The target is a glutaredoxin domain-containing protein from Bacillales. Its site centers on one helix and the loop leading into it, flanked by neighboring strands and the start of another helix.

Target sequence: MKLYTKTICPKCLWVKSELENAGLAADLVNIDHDEEAKQAIVNAGFLSVPVLEADGKMIGDVKEIVSHIELIAQ

Starting antibody Fv: VH: EVQLVQSGAEVKKPGESLKISCKGSGYTFTGYFLGWVRQMPGKGLEWMGIILTEDSITRYSPSFQGQVTISADKSITTAYLQWSSLKASDTAMYYCARIRVRSFSMAVDLWGQGTLVTVSS VL: DIVMTQTPLSSPVTLGQPASISCRSSQSLLFSNGRNYLSWLQQRPGQPPRLLIYEASNRFSGVPDRFSGSGAGTDFTLKISRVEAEDVGVYYCMQLRFLSYTFGGGTKVEIK

Backbone model:
Amino acid sequence: MKLYTKTICPKCLWVKSELENAGLAADLVNIDHDEEAKQAIVNAGFLSVPVLEADGKMIGDVKEIVSHIELIAQ
Amino acid sequence: EVQLVQSGAEVKKPGESLKISCKGSGYTFTGYFLGWVRQMPGKGLEWMGIILTEDSITRYSPSFQGQVTISADKSITTAYLQWSSLKASDTAMYYCARIRVRSFSMAVDLWGQGTLVTVSS
Amino acid sequence: DIVMTQTPLSSPVTLGQPASISCRSSQSLLFSNGRNYLSWLQQRPGQPPRLLIYEASNRFSGVPDRFSGSGAGTDFTLKISRVEAEDVGVYYCMQLRFLSYTFGGGTKVEIK
């Protein structure tokens, strides 16, 4: 899994903490320093972070991401 | 001035409800996590739970899950801790605390003055 | 929950002498970004806690340089190089890697 983040992003740190609690690994990608990654989420229709990429799908919105983490950590 | 200001001391009876507050001022409220800490008389610190203030998503320590409710009203930059039915064992000092988050750096950089809650018959 | 174990429980110290406090976590506090999510707090008598050290070794703004933190992973140490009268109080370690956060049991520093 990949988590798209920014330098100042409380929501991103929250999602990271949820992943840690679930024992799940994700590569953190800071879009402030990665133009290719920024373009990837923009092309997928996302205007903000966090964005979780799992199994070829991108999920934005913290509540949806947390729900997805809880589902796959079963 | 950047500060967390808590509501005043409370004297309650078992079975009563209570809602105490923590008002943040002098900073962007939704840019930080906020948590609640219990300190029973003569005892150490206990983490109760945390709130992502912008989205009102909460996580509770297991021993407090279902025992208290943490909430926030970002329009007045205030977080709350509430009980539906107080017990004598809820007698404690309660602190709110701000967690700075930046570049995944974390620091509990600001504490409220505390709210003493006394629950006795 | 992550268990944080502090030793000693009490540290009576002669004024001007060093003090050392140990903290162990039941799981590593080192995240893949190289940060150890371990803080040290001080609570003076009758006061709220205050931050001394964050991320194992970073002194918070306004904290005297006689306070230093070290360690990584599961083992951490707070040192006070020369204990002063104002250093009396209870010291707590706190992990912030895993929700929900947890404190150590505290170490009381007092002048003997």

The structures here are computed, not measured, so every effect on binding is a prediction. Antibody residues are labeled HC (heavy chain) or LC (light chain) and numbered sequentially along each chain; unlabeled residues are the target's.

At the start, HC F33 and CDR-H2 surround P10, K11 and W14, while CDR-H3 covers L13 and reaches the strands. The light chain meets the helix farther along, around S17, E20 and N21. Each trial is compared with the template, the best design so far.

Trial 1, HC F33→L in CDR-H1, gives a large predicted gain and becomes the template. Leucine lies against P10, L13 and W14, just as phenylalanine does. Elsewhere, HC R102 settles against T7 and HC R59 loses a salt bridge to E70. The smaller side chain may fit this hydrophobic patch more comfortably, though the contacts alone do not explain so large an effect.

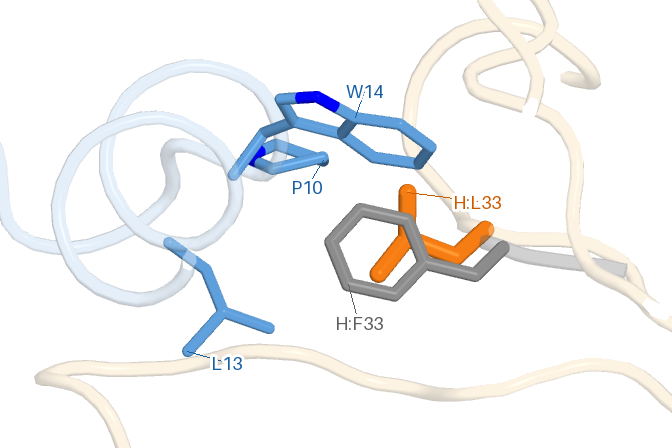
HC F33→L beside P10, L13 and W14, with the old side chain gray, the new one orange and target residues blue. In every panel, a dashed line is a polar contact in that particular model; the description keeps to bonds found in a majority of the models.

Trial 2, HC I51→N in CDR-H2, leaves predicted binding about the same, and the template stays. Either residue only grazes W14, which may be why polarity matters little here. A contact between LC F31 and L28 brings no evident benefit.

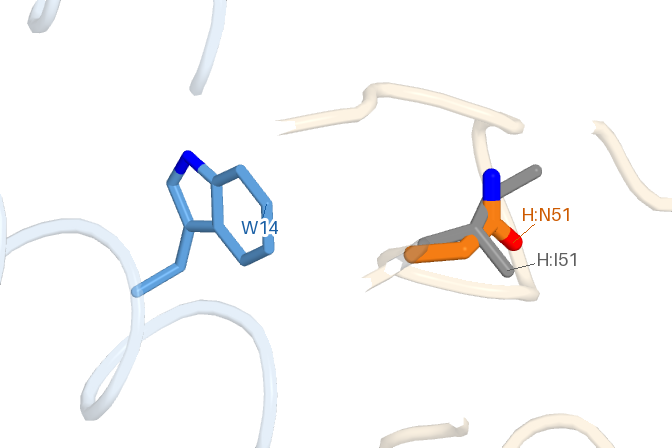
HC I51→N beside W14.

In trial 3, HC R59→E in CDR-H2 brings a large predicted loss and is dropped. The template's arginine rests against W14 and forms a salt bridge with E18. Glutamate would put a negative charge near E18, so repulsion is plausible, but the variant cannot be placed reliably on the target and its contacts are unknown.

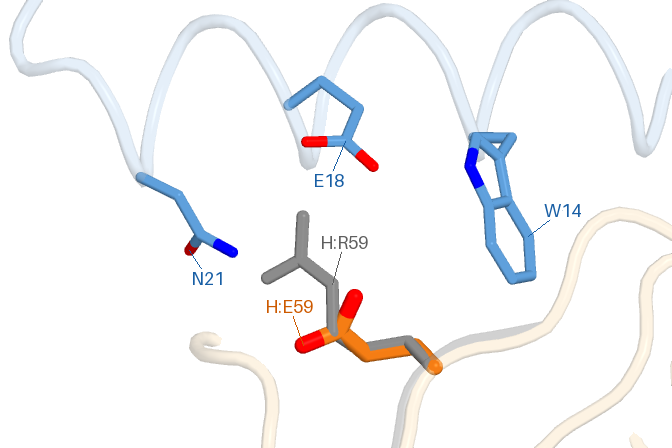
HC R59→E laid onto the template's pose, with W14, E18 and N21.

Trial 4 combines HC S103→N/LC R97→S for a predicted gain, and both mutations carry forward. In CDR-H3, HC N103 keeps the backbone hydrogen bond to T7, which needs no particular side chain. In CDR-L3, serine gives up the salt bridge to E20 and finds no lasting partner. HC V101 gains contact with P10, LC F31 leaves K16, and HC D55 approaches the like-charged D61. The E20 bridge seems dispensable, but these mixed changes neither explain the gain nor assign it to one mutation.

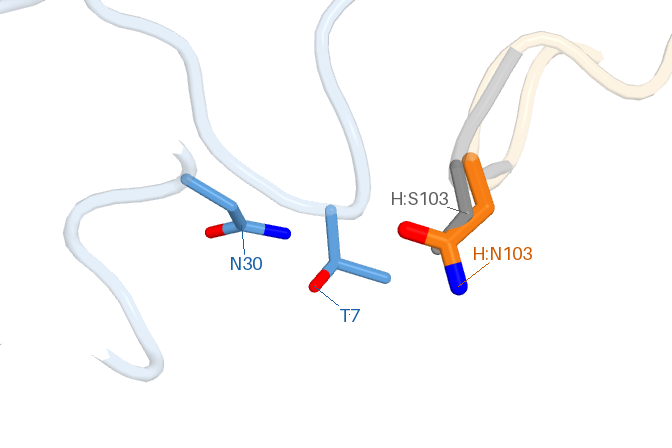
HC S103→N with T7 and N30.

Trial 5, HC I51→V, is neutral in the prediction and is not kept. Valine remains at the fringe of W14, and HC D55 no longer sits close to D61. With asparagine also tolerated, this position appears to contribute little to the interface.

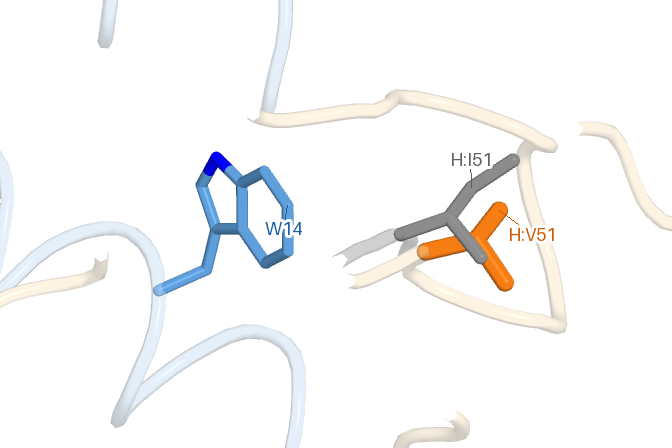
HC I51→V beside W14.

Trial 6, HC R59→L/HC R102→V, produces a large predicted loss, so the template holds. Leucine still meets W14 but cannot pair with E18, and valine in CDR-H3 only skims T7 and I8. HC L33 and HC I50 also lose their packing with W14, as does HC E54 with K11. New hydrogen bonds from LC S32 to K16 and E20 evidently do not compensate. The missing salt bridge is a likely contributor, although the mutations are not tested separately.

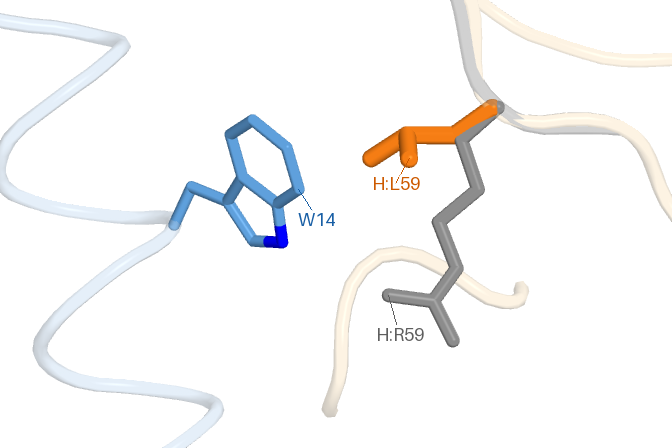
HC R59→L beside W14, with the template laid onto the variant's pose.

With HC F104→G/LC F98→G, trial 7 shows a large predicted loss and is set aside. The ring of HC F104 reaches from CDR-H3 between the helix (C12, L13, K16) and the strands (T5, L28), whereas glycine hardly reaches K16. In CDR-L3, the other glycine trades contact with E20 for a backbone hydrogen bond to N21. Emptying the pocket seems the likelier cause, though this pair cannot establish it.

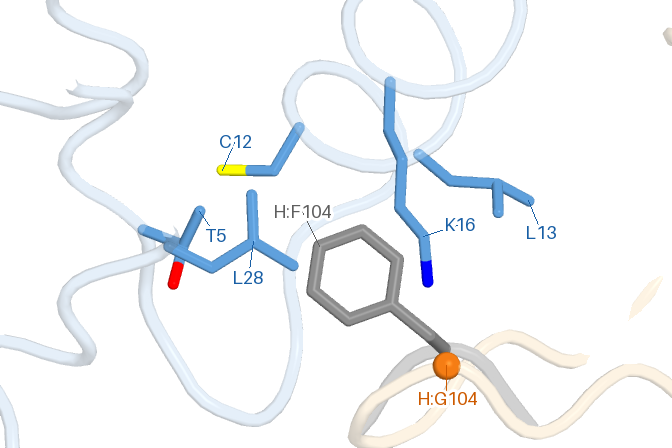
HC F104→G with T5, C12, L13, K16 and L28.

Trial 8 joins HC R59→G/HC F104→V, and a large predicted loss leaves the template in place. The modeled complex is too uncertain to read contacts from. By inference, glycine forfeits both the E18 salt bridge and the cover over W14, while valine is too short to fill the ring's pocket.

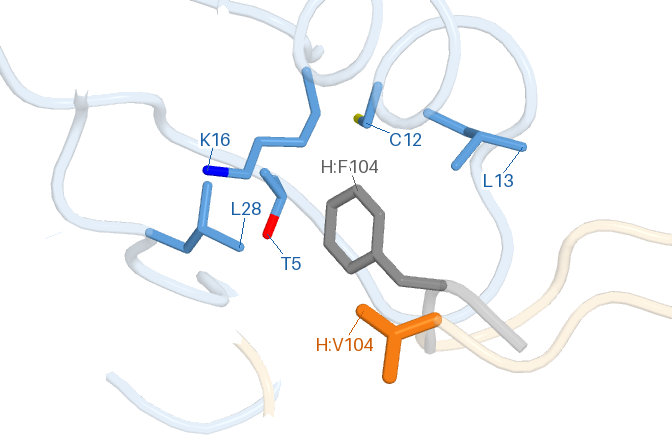
HC F104→V laid onto the template's pose, with T5, C12, L13, K16 and L28.

Trial 9, HC T58→L/HC R102→T, ends in a predicted loss and is not adopted. The CDR-H2 position stays marginal to W14 with either residue. In CDR-H3, arginine's packing against T7 gives way to glancing contact with T7 and I8. A short, branched side chain may lack the reach for this loop, though a cost from HC L58 cannot be excluded.

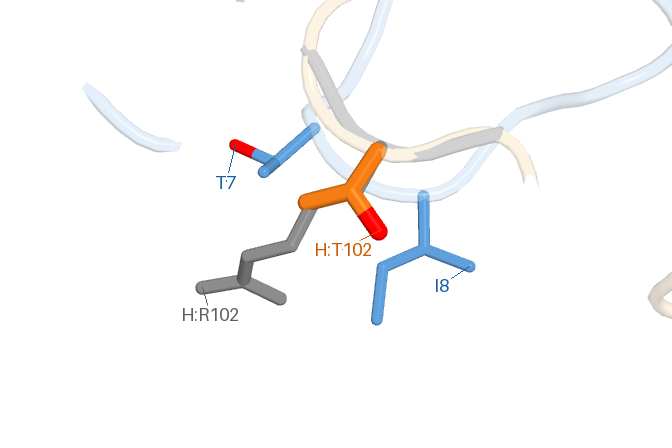
HC R102→T with T7 and I8.

In trial 10, HC F104→A alone causes a large predicted loss, and phenylalanine stays. Alanine holds none of the ring's contacts, and HC V101 slips off P10. This isolates the position's importance and suggests that the ring both fills the pocket and steadies CDR-H3.

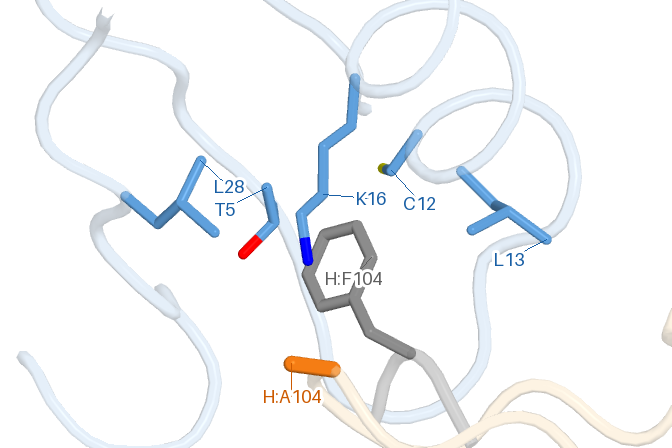
HC F104→A with T5, C12, L13, K16 and L28.

Trial 11, HC G31→E/LC F31→D, yields a predicted gain and becomes the template. In CDR-H1, a glycine that merely brushes P10 becomes a glutamate lying against I8. In CDR-L1, a ring by now only faintly touching E20 becomes an aspartate at the edge of K16. HC R59 adds a hydrogen bond to S17. Extra packing at the loop and an acid near the lysine could each help, but neither new residue forms a salt bridge, and their shares are unknown.

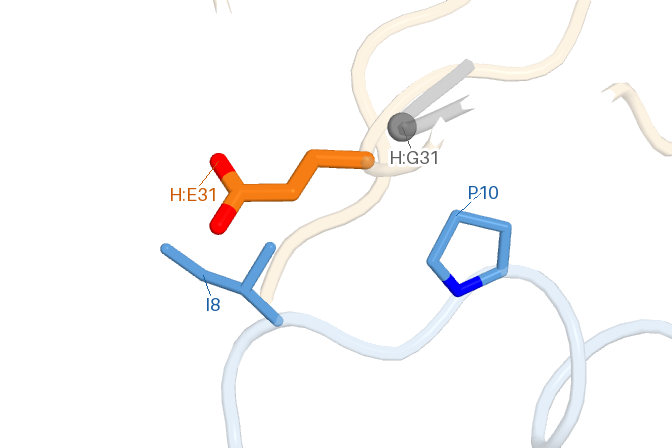
HC G31→E with I8 and P10.

Trial 12, HC E31→G/LC F98→G, makes no appreciable predicted difference, and the template stands. The I8 contact goes, as do LC F98's packing with E20 and N21 and the hydrogen bonds from its backbone and from HC R59 to S17. In exchange, LC G98 makes a backbone hydrogen bond to N21 and LC L99 meets E18. Unless the mutations offset each other, neither side chain is essential, which points to HC F104 as the main cost in trial 7.

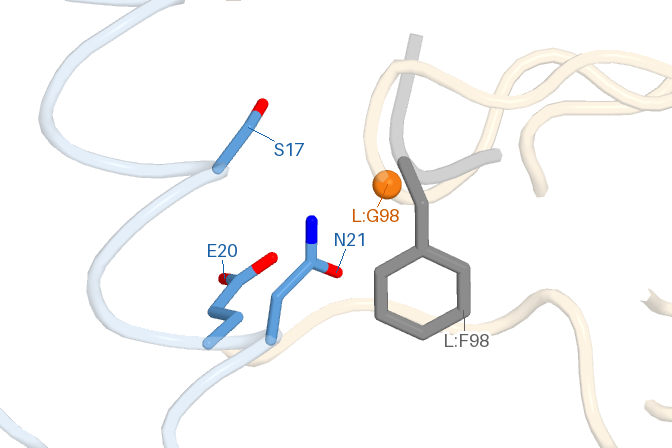
LC F98→G with S17, E20 and N21.

For trial 13, HC R102→T/LC L99→Y, the result is a predicted loss, and neither is retained. Threonine again loosens the contact with T7. In CDR-L3, leucine fits against W14 and S17, while tyrosine only skirts S17, E18 and N21, perhaps because its ring is too bulky for that space. Either change could be responsible.

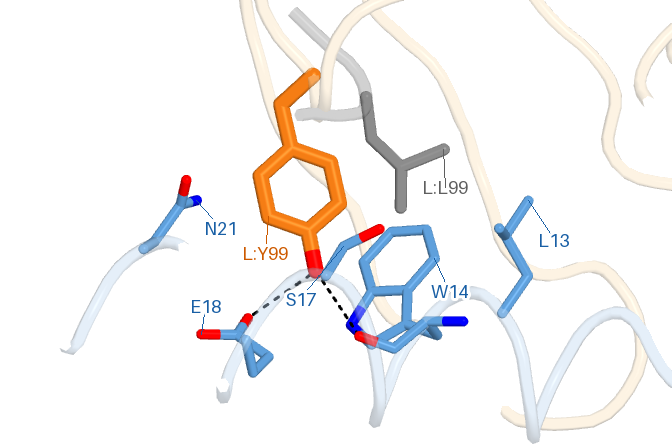
LC L99→Y with L13, W14, S17, E18 and N21.

Trial 14, HC I57→L/LC F98→L, is predicted to be level with the template, which remains. In CDR-H2, leucine covers W14, V62 and K63 as isoleucine does. LC L98 keeps the backbone bond to S17 and the E20 contact, though not the one with N21. Both sites appear to accept another hydrophobic shape.

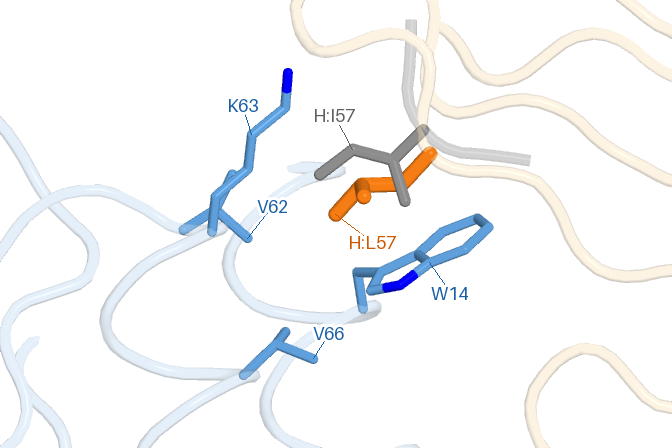
HC I57→L with W14, V62, K63 and V66.

Trial 15, HC L52→I/HC N103→S, incurs a large predicted loss and is discarded. Isoleucine in CDR-H2 keeps K11 and W14 but loses P10, and HC E54 no longer lies along K11. Serine preserves the backbone bond to T7. Branching nearer the backbone may spoil the fit at HC 52, but the serine also undoes part of trial 4, so the cost may be shared.

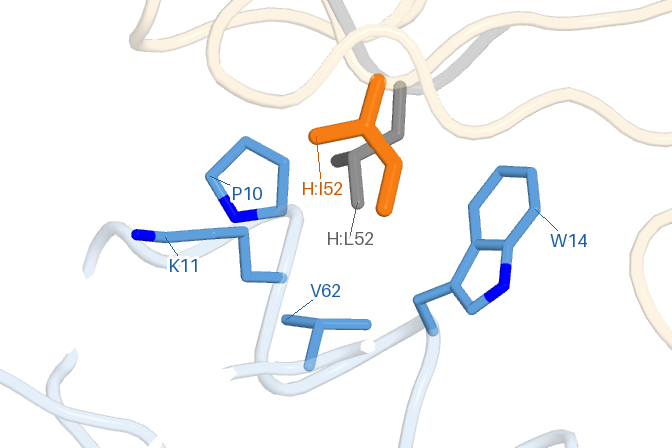
HC L52→I with P10, K11, W14 and V62.

The best design overall is the template from trial 11, carrying HC G31→E/HC F33→L/HC S103→N/LC F31→D/LC R97→S, a large predicted gain over the start.

Its sequence: VH: EVQLVQSGAEVKKPGESLKISCKGSGYTFTEYLLGWVRQMPGKGLEWMGIILTEDSITRYSPSFQGQVTISADKSITTAYLQWSSLKASDTAMYYCARIRVRNFSMAVDLWGQGTLVTVSS VL: DIVMTQTPLSSPVTLGQPASISCRSSQSLLDSNGRNYLSWLQQRPGQPPRLLIYEASNRFSGVPDRFSGSGAGTDFTLKISRVEAEDVGVYYCMQLSFLSYTFGGGTKVEIK

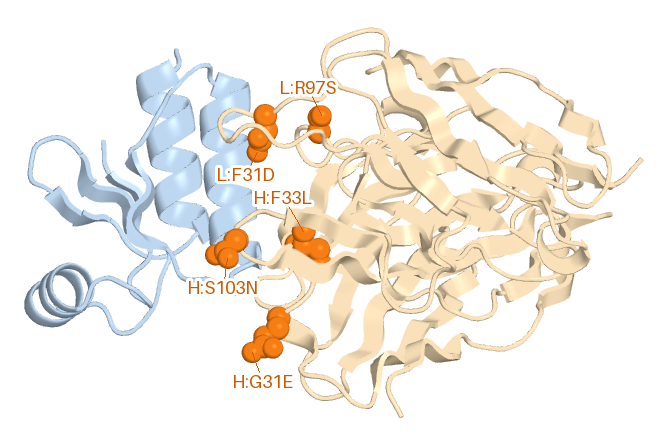
The whole final complex, with the target pale blue, the binder pale orange and side chains that differ from the start as orange spheres.

Against this target, the predictions favor close hydrophobic packing around P10, L13 and W14, bordered by complementary charges. The clearest preferences are a large ring at HC 104 between helix and strands, arginine at HC 59 across W14 and toward E18, and leucine over phenylalanine at HC 33. Paired mutations give weaker support to leucine at HC 52 and LC 99 and a long side chain, here arginine, at HC 102. The salt bridge from HC E54 to K11 persists but is untested. HC 51, HC 57 and LC 98 leave room for variation. The models disfavor shrinking HC F104 or removing or reversing the charge of HC R59, and, less certainly, beta-branched residues at HC 52 or HC 102 and a bulky ring at LC 99.